Editing an antibody against a Variovorax DUF192 protein

The target was a DUF192 domain-containing protein from Variovorax: MTSLRIDALPSVDLDCNGRRLGVALYLAETFGARLRGLLGQPPLPHGVGLGIQPCSSVHGAGMRFALEVWFLDRSGLVLGIRALAPWRVIVHRGARSVIEWAPGEAQRLGVAVGDRLLQLPRRSAA

The starting binder was an antibody Fv, with heavy (HC) and light (LC) variable domains: VH: EVQLVESGGGLVQPGGSLRLSCAASGFTFDDYLMHWVRQAPGKGLEWVAYIRVEYGYTYYADSVKGRFTISADTSKNTAYLQMNSLRAEDTAVYYCARQETGWSITDQGIDYWGQGTLVTVSS VL: DIQMTQSPSSLSASVGDRVTITCRASQSIHNYLAWYQQKPGKAPKLLIYSASKLQSGVPSRFSGSRSGTDFTLTISSLQPEDFATYYCQQQGYLPFTFGQGTKVEIK

Folding the sequences together gives this model.
Amino acid sequence: MTSLRIDALPSVDLDCNGRRLGVALYLAETFGARLRGLLGQPPLPHGVGLGIQPCSSVHGAGMRFALEVWFLDRSGLVLGIRALAPWRVIVHRGARSVIEWAPGEAQRLGVAVGDRLLQLPRRSAA
Amino acid sequence: EVQLVESGGGLVQPGGSLRLSCAASGFTFDDYLMHWVRQAPGKGLEWVAYIRVEYGYTYYADSVKGRFTISADTSKNTAYLQMNSLRAEDTAVYYCARQETGWSITDQGIDYWGQGTLVTVSS
Amino acid sequence: DIQMTQSPSSLSASVGDRVTITCRASQSIHNYLAWYQQKPGKAPKLLIYSASKLQSGVPSRFSGSRSGTDFTLTISSLQPEDFATYYCQQQGYLPFTFGQGTKVEIK
Repeated sequence: MTSLRIDALPSVDLDCNGRRLGVALYLAETFGARLRGLLGQPPLPHGVGLGIQPCSSVHGAGMRFALEVWFLDRSGLVLGIRALAPWRVIVHRGARSVIEWAPGEAQRLGVAVGDRLLQLPRRSAA
Repeated sequence: EVQLVESGGGLVQPGGSLRLSCAASGFTFDDYLMHWVRQAPGKGLEWVAYIRVEYGYTYYADSVKGRFTISADTSKNTAYLQMNSLRAEDTAVYYCARQETGWSITDQGIDYWGQGTLVTVSS
Repeated sequence: DIQMTQSPSSLSASVGDRVTITCRASQSIHNYLAWYQQKPGKAPKLLIYSASKLQSGVPSRFSGSRSGTDFTLTISSLQPEDFATYYCQQQGYLPFTFGQGTKVEIK
């Protein structure tokens, strides 16, 4: 098994400054899930993210597509929103977690640096 | 010092209504989830509802959905539970309790509980 | 809804004993589980959150652990003040559900 099954991860929605975003954020909290990231996965569709915690840096090694990365502090404050190209590394000091998205997702969702995100619980699978 | 003081419990007939209050002090009310949890006499704990105070997001247990409304008034640092169409099975001690918000709502536990207010639904 | 099955429903133990209480979730909740202690006539008190993190002010004899969907509260050396009812609660999915409780009685 060389790739992470995203749909087997727990998922939450997000609030941004009191506005529900209507997304599926999958949470990579085990060591194996954090290590594997998006390796071997197709590009994320819009509205689908991968959250990694703890995390302050991400790399694109082995990736064949670009990502958008949101860097968060422990309270969910968006510290930075940056593109990650294949074979690049980005770091944000002070970040405690990241969310990986398709490129352009912050503009689609109306999310900016300085916004505060909160995870919204979902009901168990129907 | 953190305080949560419930009030508004009492005896009510089936089909009746009550409003419970939870007056909060000693912490930044807007930074918290406020929960209602109930316990029928001699029974276990049952989660009822919560509100994310700052933004007003509310969630309910299925057993009370459509009959109970949780709300908060940040100017009074008070959470409320409006209970309508009360049934005998709603008889319980009702606790309000707080949970600090963070990036994930599960980063902290429900760390402070009021002493509860008794609601009795009986003919 | 996620069912939390707590066992045993009650137990008797002596001061100094190691006590173990378990909760099983009906599906994965990851580490989103809390443990509470409740004494008669009193409000619940948080002991453990996020499956294994000790709440401030709680004695270190209390600990929590997870194996898959099985969660364990351990009291390493039972004290007289530890007789109470213990509840687990999952906070991974709505509605947030409690186990049925475990009453710990001192012999």

Numbering runs sequentially along each chain, and residues without an HC or LC label belong to the target. All structures and binding outcomes here were computed, and none was measured experimentally.

The site combined several strands with nearby loops and the target's C-terminal tail. HC Trp103 lay among hydrophobic residues including Leu14, Leu72 and Leu117, and hydrogen bonded to Gln53 and the Gln119 backbone. HC Tyr57 hydrogen bonded to Asp15. The light chain met Pro10 and Glu29 and followed the tail from Pro121 to Ser124.

The first mutant combined LC His30Leu and LC Tyr32Trp, both in CDR-L1, and was a better predicted binder. LC Leu30 gave up the histidine's hydrogen bond to Glu29 but stayed against that residue and Pro10, and also reached Leu27. Where the tyrosine had only grazed Leu27, LC Trp32 covered Pro10, Val12 and Leu27. Together they probably buried this nonpolar patch more fully. Both edits were kept, and this design became the current lead.

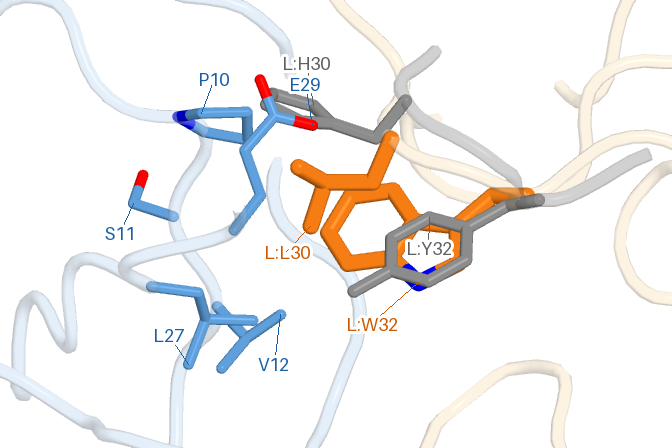
LC His30Leu and LC Tyr32Trp beside Pro10, Val12, Leu27 and Glu29, with old side chains gray, new ones orange and target residues blue. These views use one predicted model apiece and draw its polar contacts as dashes; the discussion ignores those that don't recur across predictions.

With LC Gln27Glu and LC Tyr93Asn, predicted affinity decreased sharply. LC Gln27 had only brushed the tail, whereas LC Tyr93, in CDR-L3, rested against Pro10 and Ser124 and hydrogen bonded to the Ser11 backbone. Losing that bridging ring was a plausible cause, but the mutant could not be placed reliably on the target.

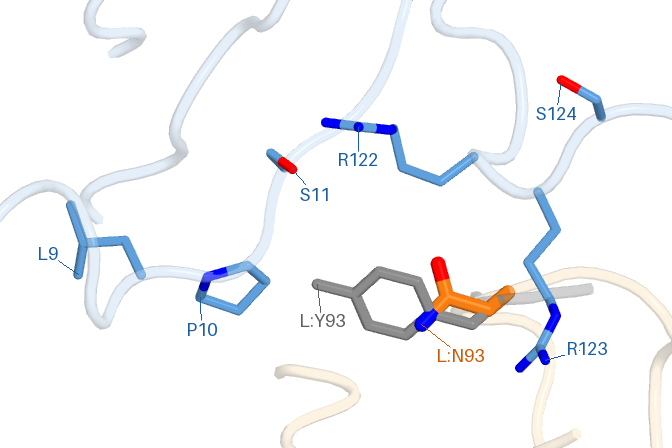
LC Tyr93Asn near Pro10, Ser11 and Ser124.

HC Tyr55Asn, paired with the reversion LC Leu30His, gave a much poorer predicted binder. The edits removed a CDR-H2 ring that lay against Asn17 and Gly18, along with the leucine that reached Leu27. No dependable complex emerged, and either loss could have mattered.

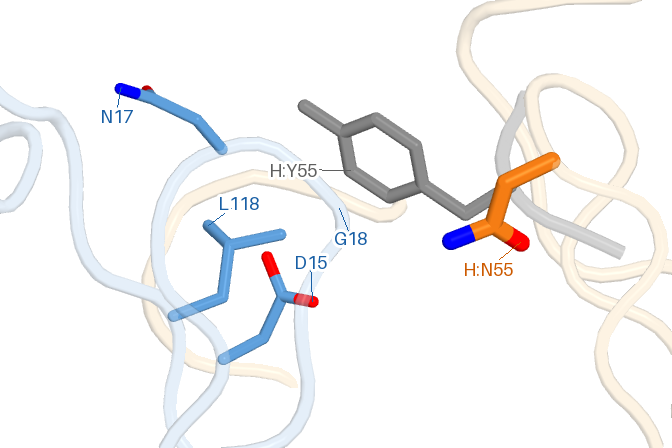
HC Tyr55Asn, overlaid on the earlier design's pose, near Asp15, Asn17 and Gly18.

Together, HC Ile105Pro and LC Tyr93Phe were predicted to be harmless. In CDR-H3, HC Ile105 had contacted Val12 and Gln119 through Pro121, with a backbone hydrogen bond to Gln119. Proline, which has no backbone NH, merely rested against Gln119. LC Phe93 held on to Pro10 and Ser124 without the Ser11 bond, and LC Trp32 lost Pro10. The contacts did not explain why these losses cost so little. Neither edit was kept.

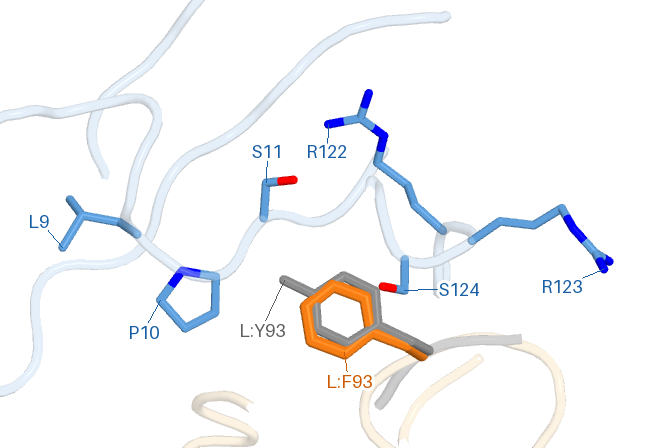
LC Tyr93Phe with Pro10, Ser11 and Ser124.

Predicted affinity was far lower for HC Ser104Thr with LC Tyr93Asp. HC Ser104 had only skimmed Gln119, so the likelier culprit was the aspartate, which put a short, charged group where a ring had covered Pro10. The modelled binding mode was too uncertain to confirm this.

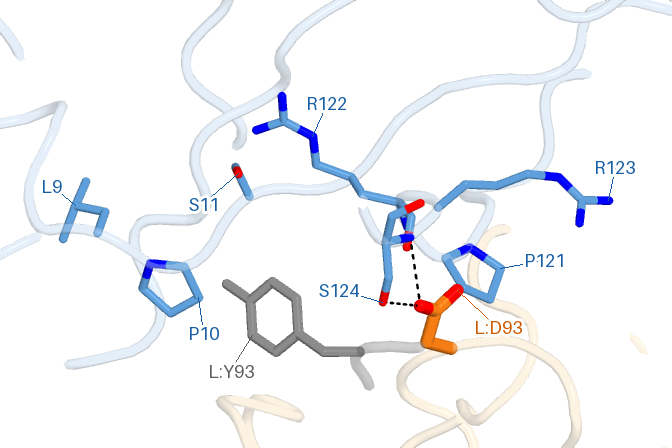
LC Tyr93Asp among Pro10, Ser11 and Pro121 through Ser124.

HC Arg52Ser and HC Ser104Asp left predicted affinity about the same. The arginine's faint contact with Leu118 disappeared, while HC Tyr55 settled against that leucine. HC Asp104 only brushed Gln53 and Gln119. Both edited positions seemed peripheral, and the current lead stood.

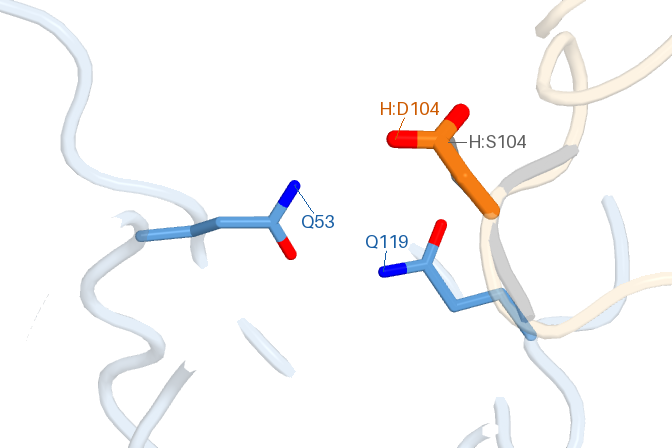
HC Ser104Asp beside Gln53 and Gln119.

A mutant carrying LC Trp32Ile and LC Gly92Leu was expected to bind about as well as the current lead. LC Ile32 made no lasting contact with the patch the tryptophan had covered, and LC Tyr93 lost its Ser11 bond. However, LC Leu92 reached Pro10, where glycine had merely skirted Pro121 and Arg122. One nonpolar contact may have compensated for another. The pair was not carried forward.

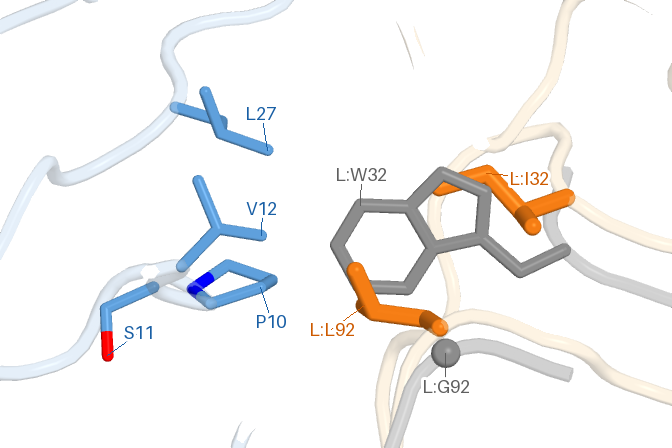
LC Gly92Leu and LC Trp32Ile around Pro10, Ser11, Val12 and Leu27.

The combination of LC Leu30Ser and LC Tyr93Lys was predicted to be very harmful. Both original side chains had lain against Pro10, and a small polar serine and a flexible, charged lysine were probably poor covers for its ring. The new contacts could not be assigned with confidence.

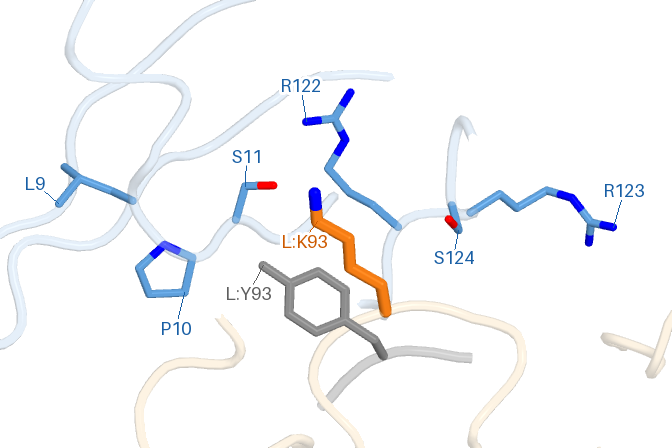
LC Tyr93Lys near Pro10, Arg122, Arg123 and Ser124.

When LC Leu30His was paired with LC Gly92Thr, predicted affinity decreased. Histidine retained Pro10 but lost Leu27 and Glu29, and threonine made only glancing contact with Pro10, Ser11 and Arg122. This suggested that the leucine's reach mattered even with LC Trp32 present, although the threonine may have shared the blame.

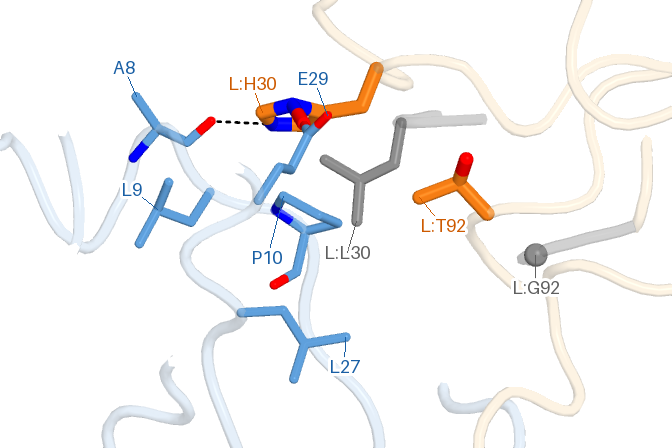
LC Leu30His and LC Gly92Thr with Pro10, Leu27 and Glu29.

LC Leu30Ser with LC Phe96Tyr made a poorer predicted binder. Serine kept Pro10 and hydrogen bonded to Glu29 but fell short of Leu27. LC Tyr96 met Pro121 as phenylalanine had. Elsewhere, LC Tyr93 gained Arg122, but HC Tyr50 left Pro121, and the salt bridges from HC Asp62 to Arg123 and LC Arg66 to Glu29 broke. The gains apparently did not repay those losses.

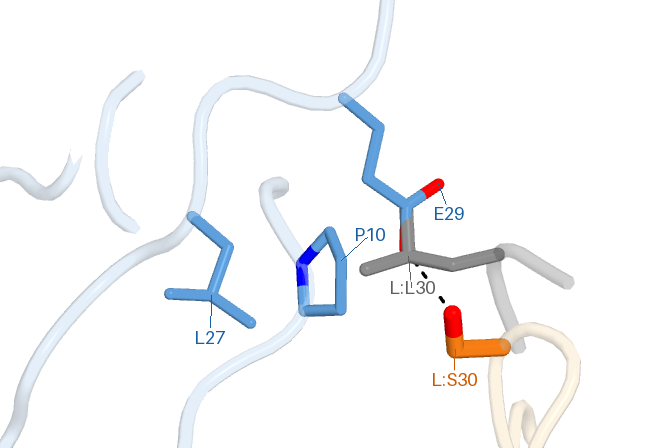
LC Leu30Ser beside Pro10, Leu27 and Glu29.

The mutant with HC Gly102Trp and LC Tyr93Gln was expected to be a far weaker binder, and its placement was unreliable. HC Gly102 had sat just within reach of Leu118, so a bulky replacement might have crowded the site or bent CDR-H3. Loss of the LC Tyr93 ring could equally have accounted for the result.

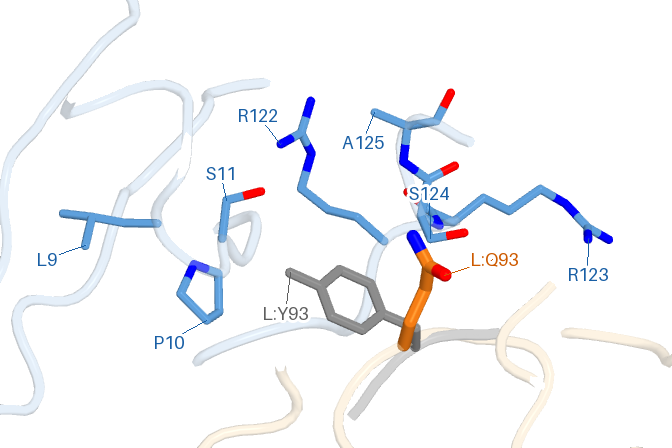
LC Tyr93Gln, superimposed on the earlier design's pose, near Pro10, Ser11 and Ser124.

LC Leu30Val and LC Phe96Pro lowered predicted affinity. Valine, nonpolar but shorter than leucine, touched Pro10 and Glu29 and missed Leu27. Pro121 lost both the LC Phe96 ring and its contact with HC Tyr50, and HC Tyr59 no longer hydrogen bonded to Arg20. Thinner coverage of Leu27, Pro121 or both was a reasonable explanation.

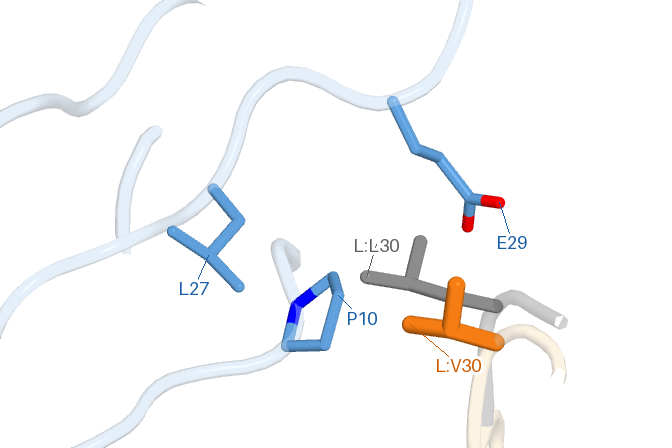
LC Leu30Val with Pro10, Leu27 and Glu29.

Predicted affinity was essentially unchanged by HC Tyr50Val and LC Tyr93His. Valine gave up Pro121 and HC Tyr55 lost Asn17, while LC Leu94 gained Arg122. Like phenylalanine, LC His93 stayed against Pro10 and Ser124 without bonding to Ser11, suggesting that a flat ring mattered more than the hydroxyl. The current lead remained in place.

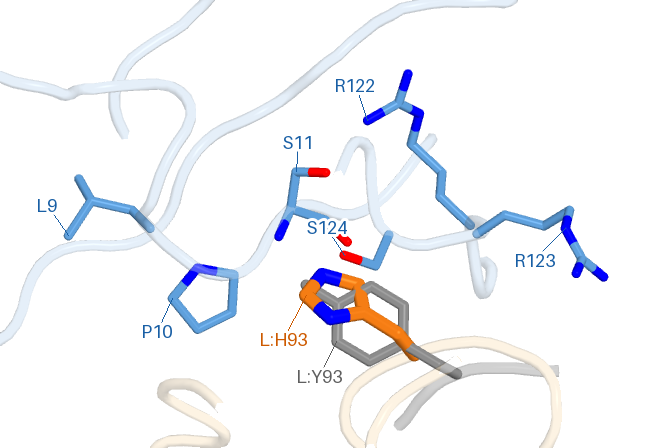
LC Tyr93His beside Pro10, Ser11 and Ser124.

HC Tyr55Phe plus LC Tyr93Ser produced a much poorer predicted binder, with no trustworthy bound structure. The HC edit removed only a hydroxyl from the ring beside Asn17 and Gly18. The LC edit removed the whole ring between Pro10 and Ser124, making it the stronger suspect.

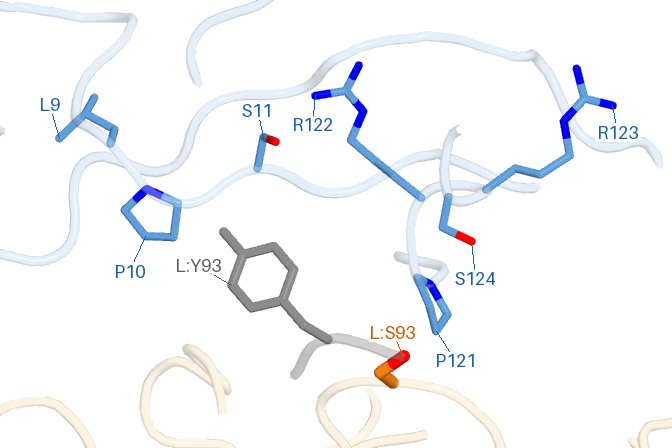
LC Tyr93Ser near Pro10, Ser11 and Pro121 through Ser124.

With HC Arg52Lys and LC Leu94Phe, predicted affinity increased. Lysine, like arginine, hardly reached Leu118. In CDR-L3, LC Phe94 preserved the leucine's Pro121 contact and backbone hydrogen bond to Arg122, and also lay against Arg122 and Arg123. Aromatic faces suit arginine's long chain and flat charged tip, so this was a plausible source of the gain, though neither edit was tested alone. Both passed into the current lead.

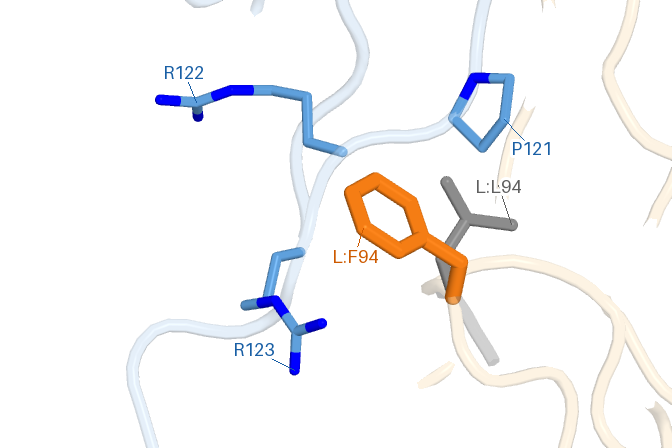
LC Leu94Phe with Pro121, Arg122 and Arg123.

On that background, HC Ile105Val and LC Tyr93Lys were predicted to be severely harmful. Valine shortened a side chain that had reached Val12 and Gln119 through Pro121. Lysine replaced a ring that now touched Arg123 as well as Pro10 and Ser124, possibly adding charge repulsion. The complex was too uncertain to separate these effects, and the edits were dropped.

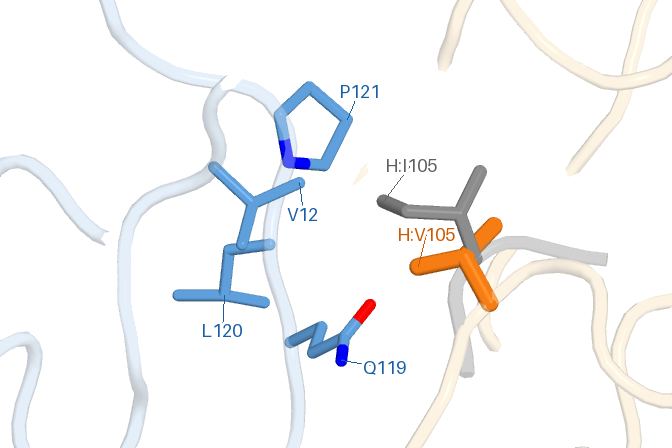
HC Ile105Val among Val12, Gln119, Leu120 and Pro121.

The best design overall carried LC His30Leu, LC Tyr32Trp, LC Leu94Phe and HC Arg52Lys, and was a far better predicted binder than the start.

Its sequence was: VH: EVQLVESGGGLVQPGGSLRLSCAASGFTFDDYLMHWVRQAPGKGLEWVAYIKVEYGYTYYADSVKGRFTISADTSKNTAYLQMNSLRAEDTAVYYCARQETGWSITDQGIDYWGQGTLVTVSS VL: DIQMTQSPSSLSASVGDRVTITCRASQSILNWLAWYQQKPGKAPKLLIYSASKLQSGVPSRFSGSRSGTDFTLTISSLQPEDFATYYCQQQGYFPFTFGQGTKVEIK

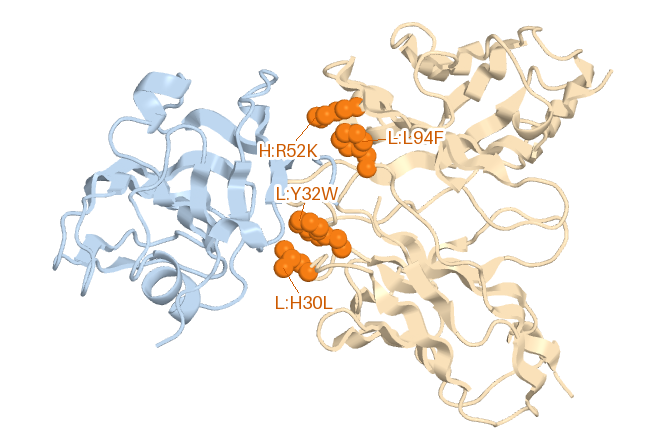
The whole final complex, with the target pale blue, the binder pale orange and side chains that differ from the start as orange spheres.

The predictions favored nonpolar coverage of Pro10, Val12 and Leu27, together with aromatic rings along the tail. That meant leucine at LC 30, tryptophan at LC 32 (or isoleucine there with leucine at LC 92), and phenylalanine at LC 94 and LC 96. The clearest pattern was at LC 93: tyrosine, phenylalanine and histidine were tolerated, while every mutant without a ring there fared far worse, although each carried a second edit. HC Trp103 and HC Tyr57 made extensive nonpolar contacts and hydrogen bonds, and framework salt bridges held Arg123 and Glu29, but none of these binder residues was varied. HC 50, 52, 104 and 105 each accepted a substitution. The changes to avoid, by these predictions, were a nonaromatic residue at LC 93 and a shorter or more polar one at LC 30 that could not reach Leu27.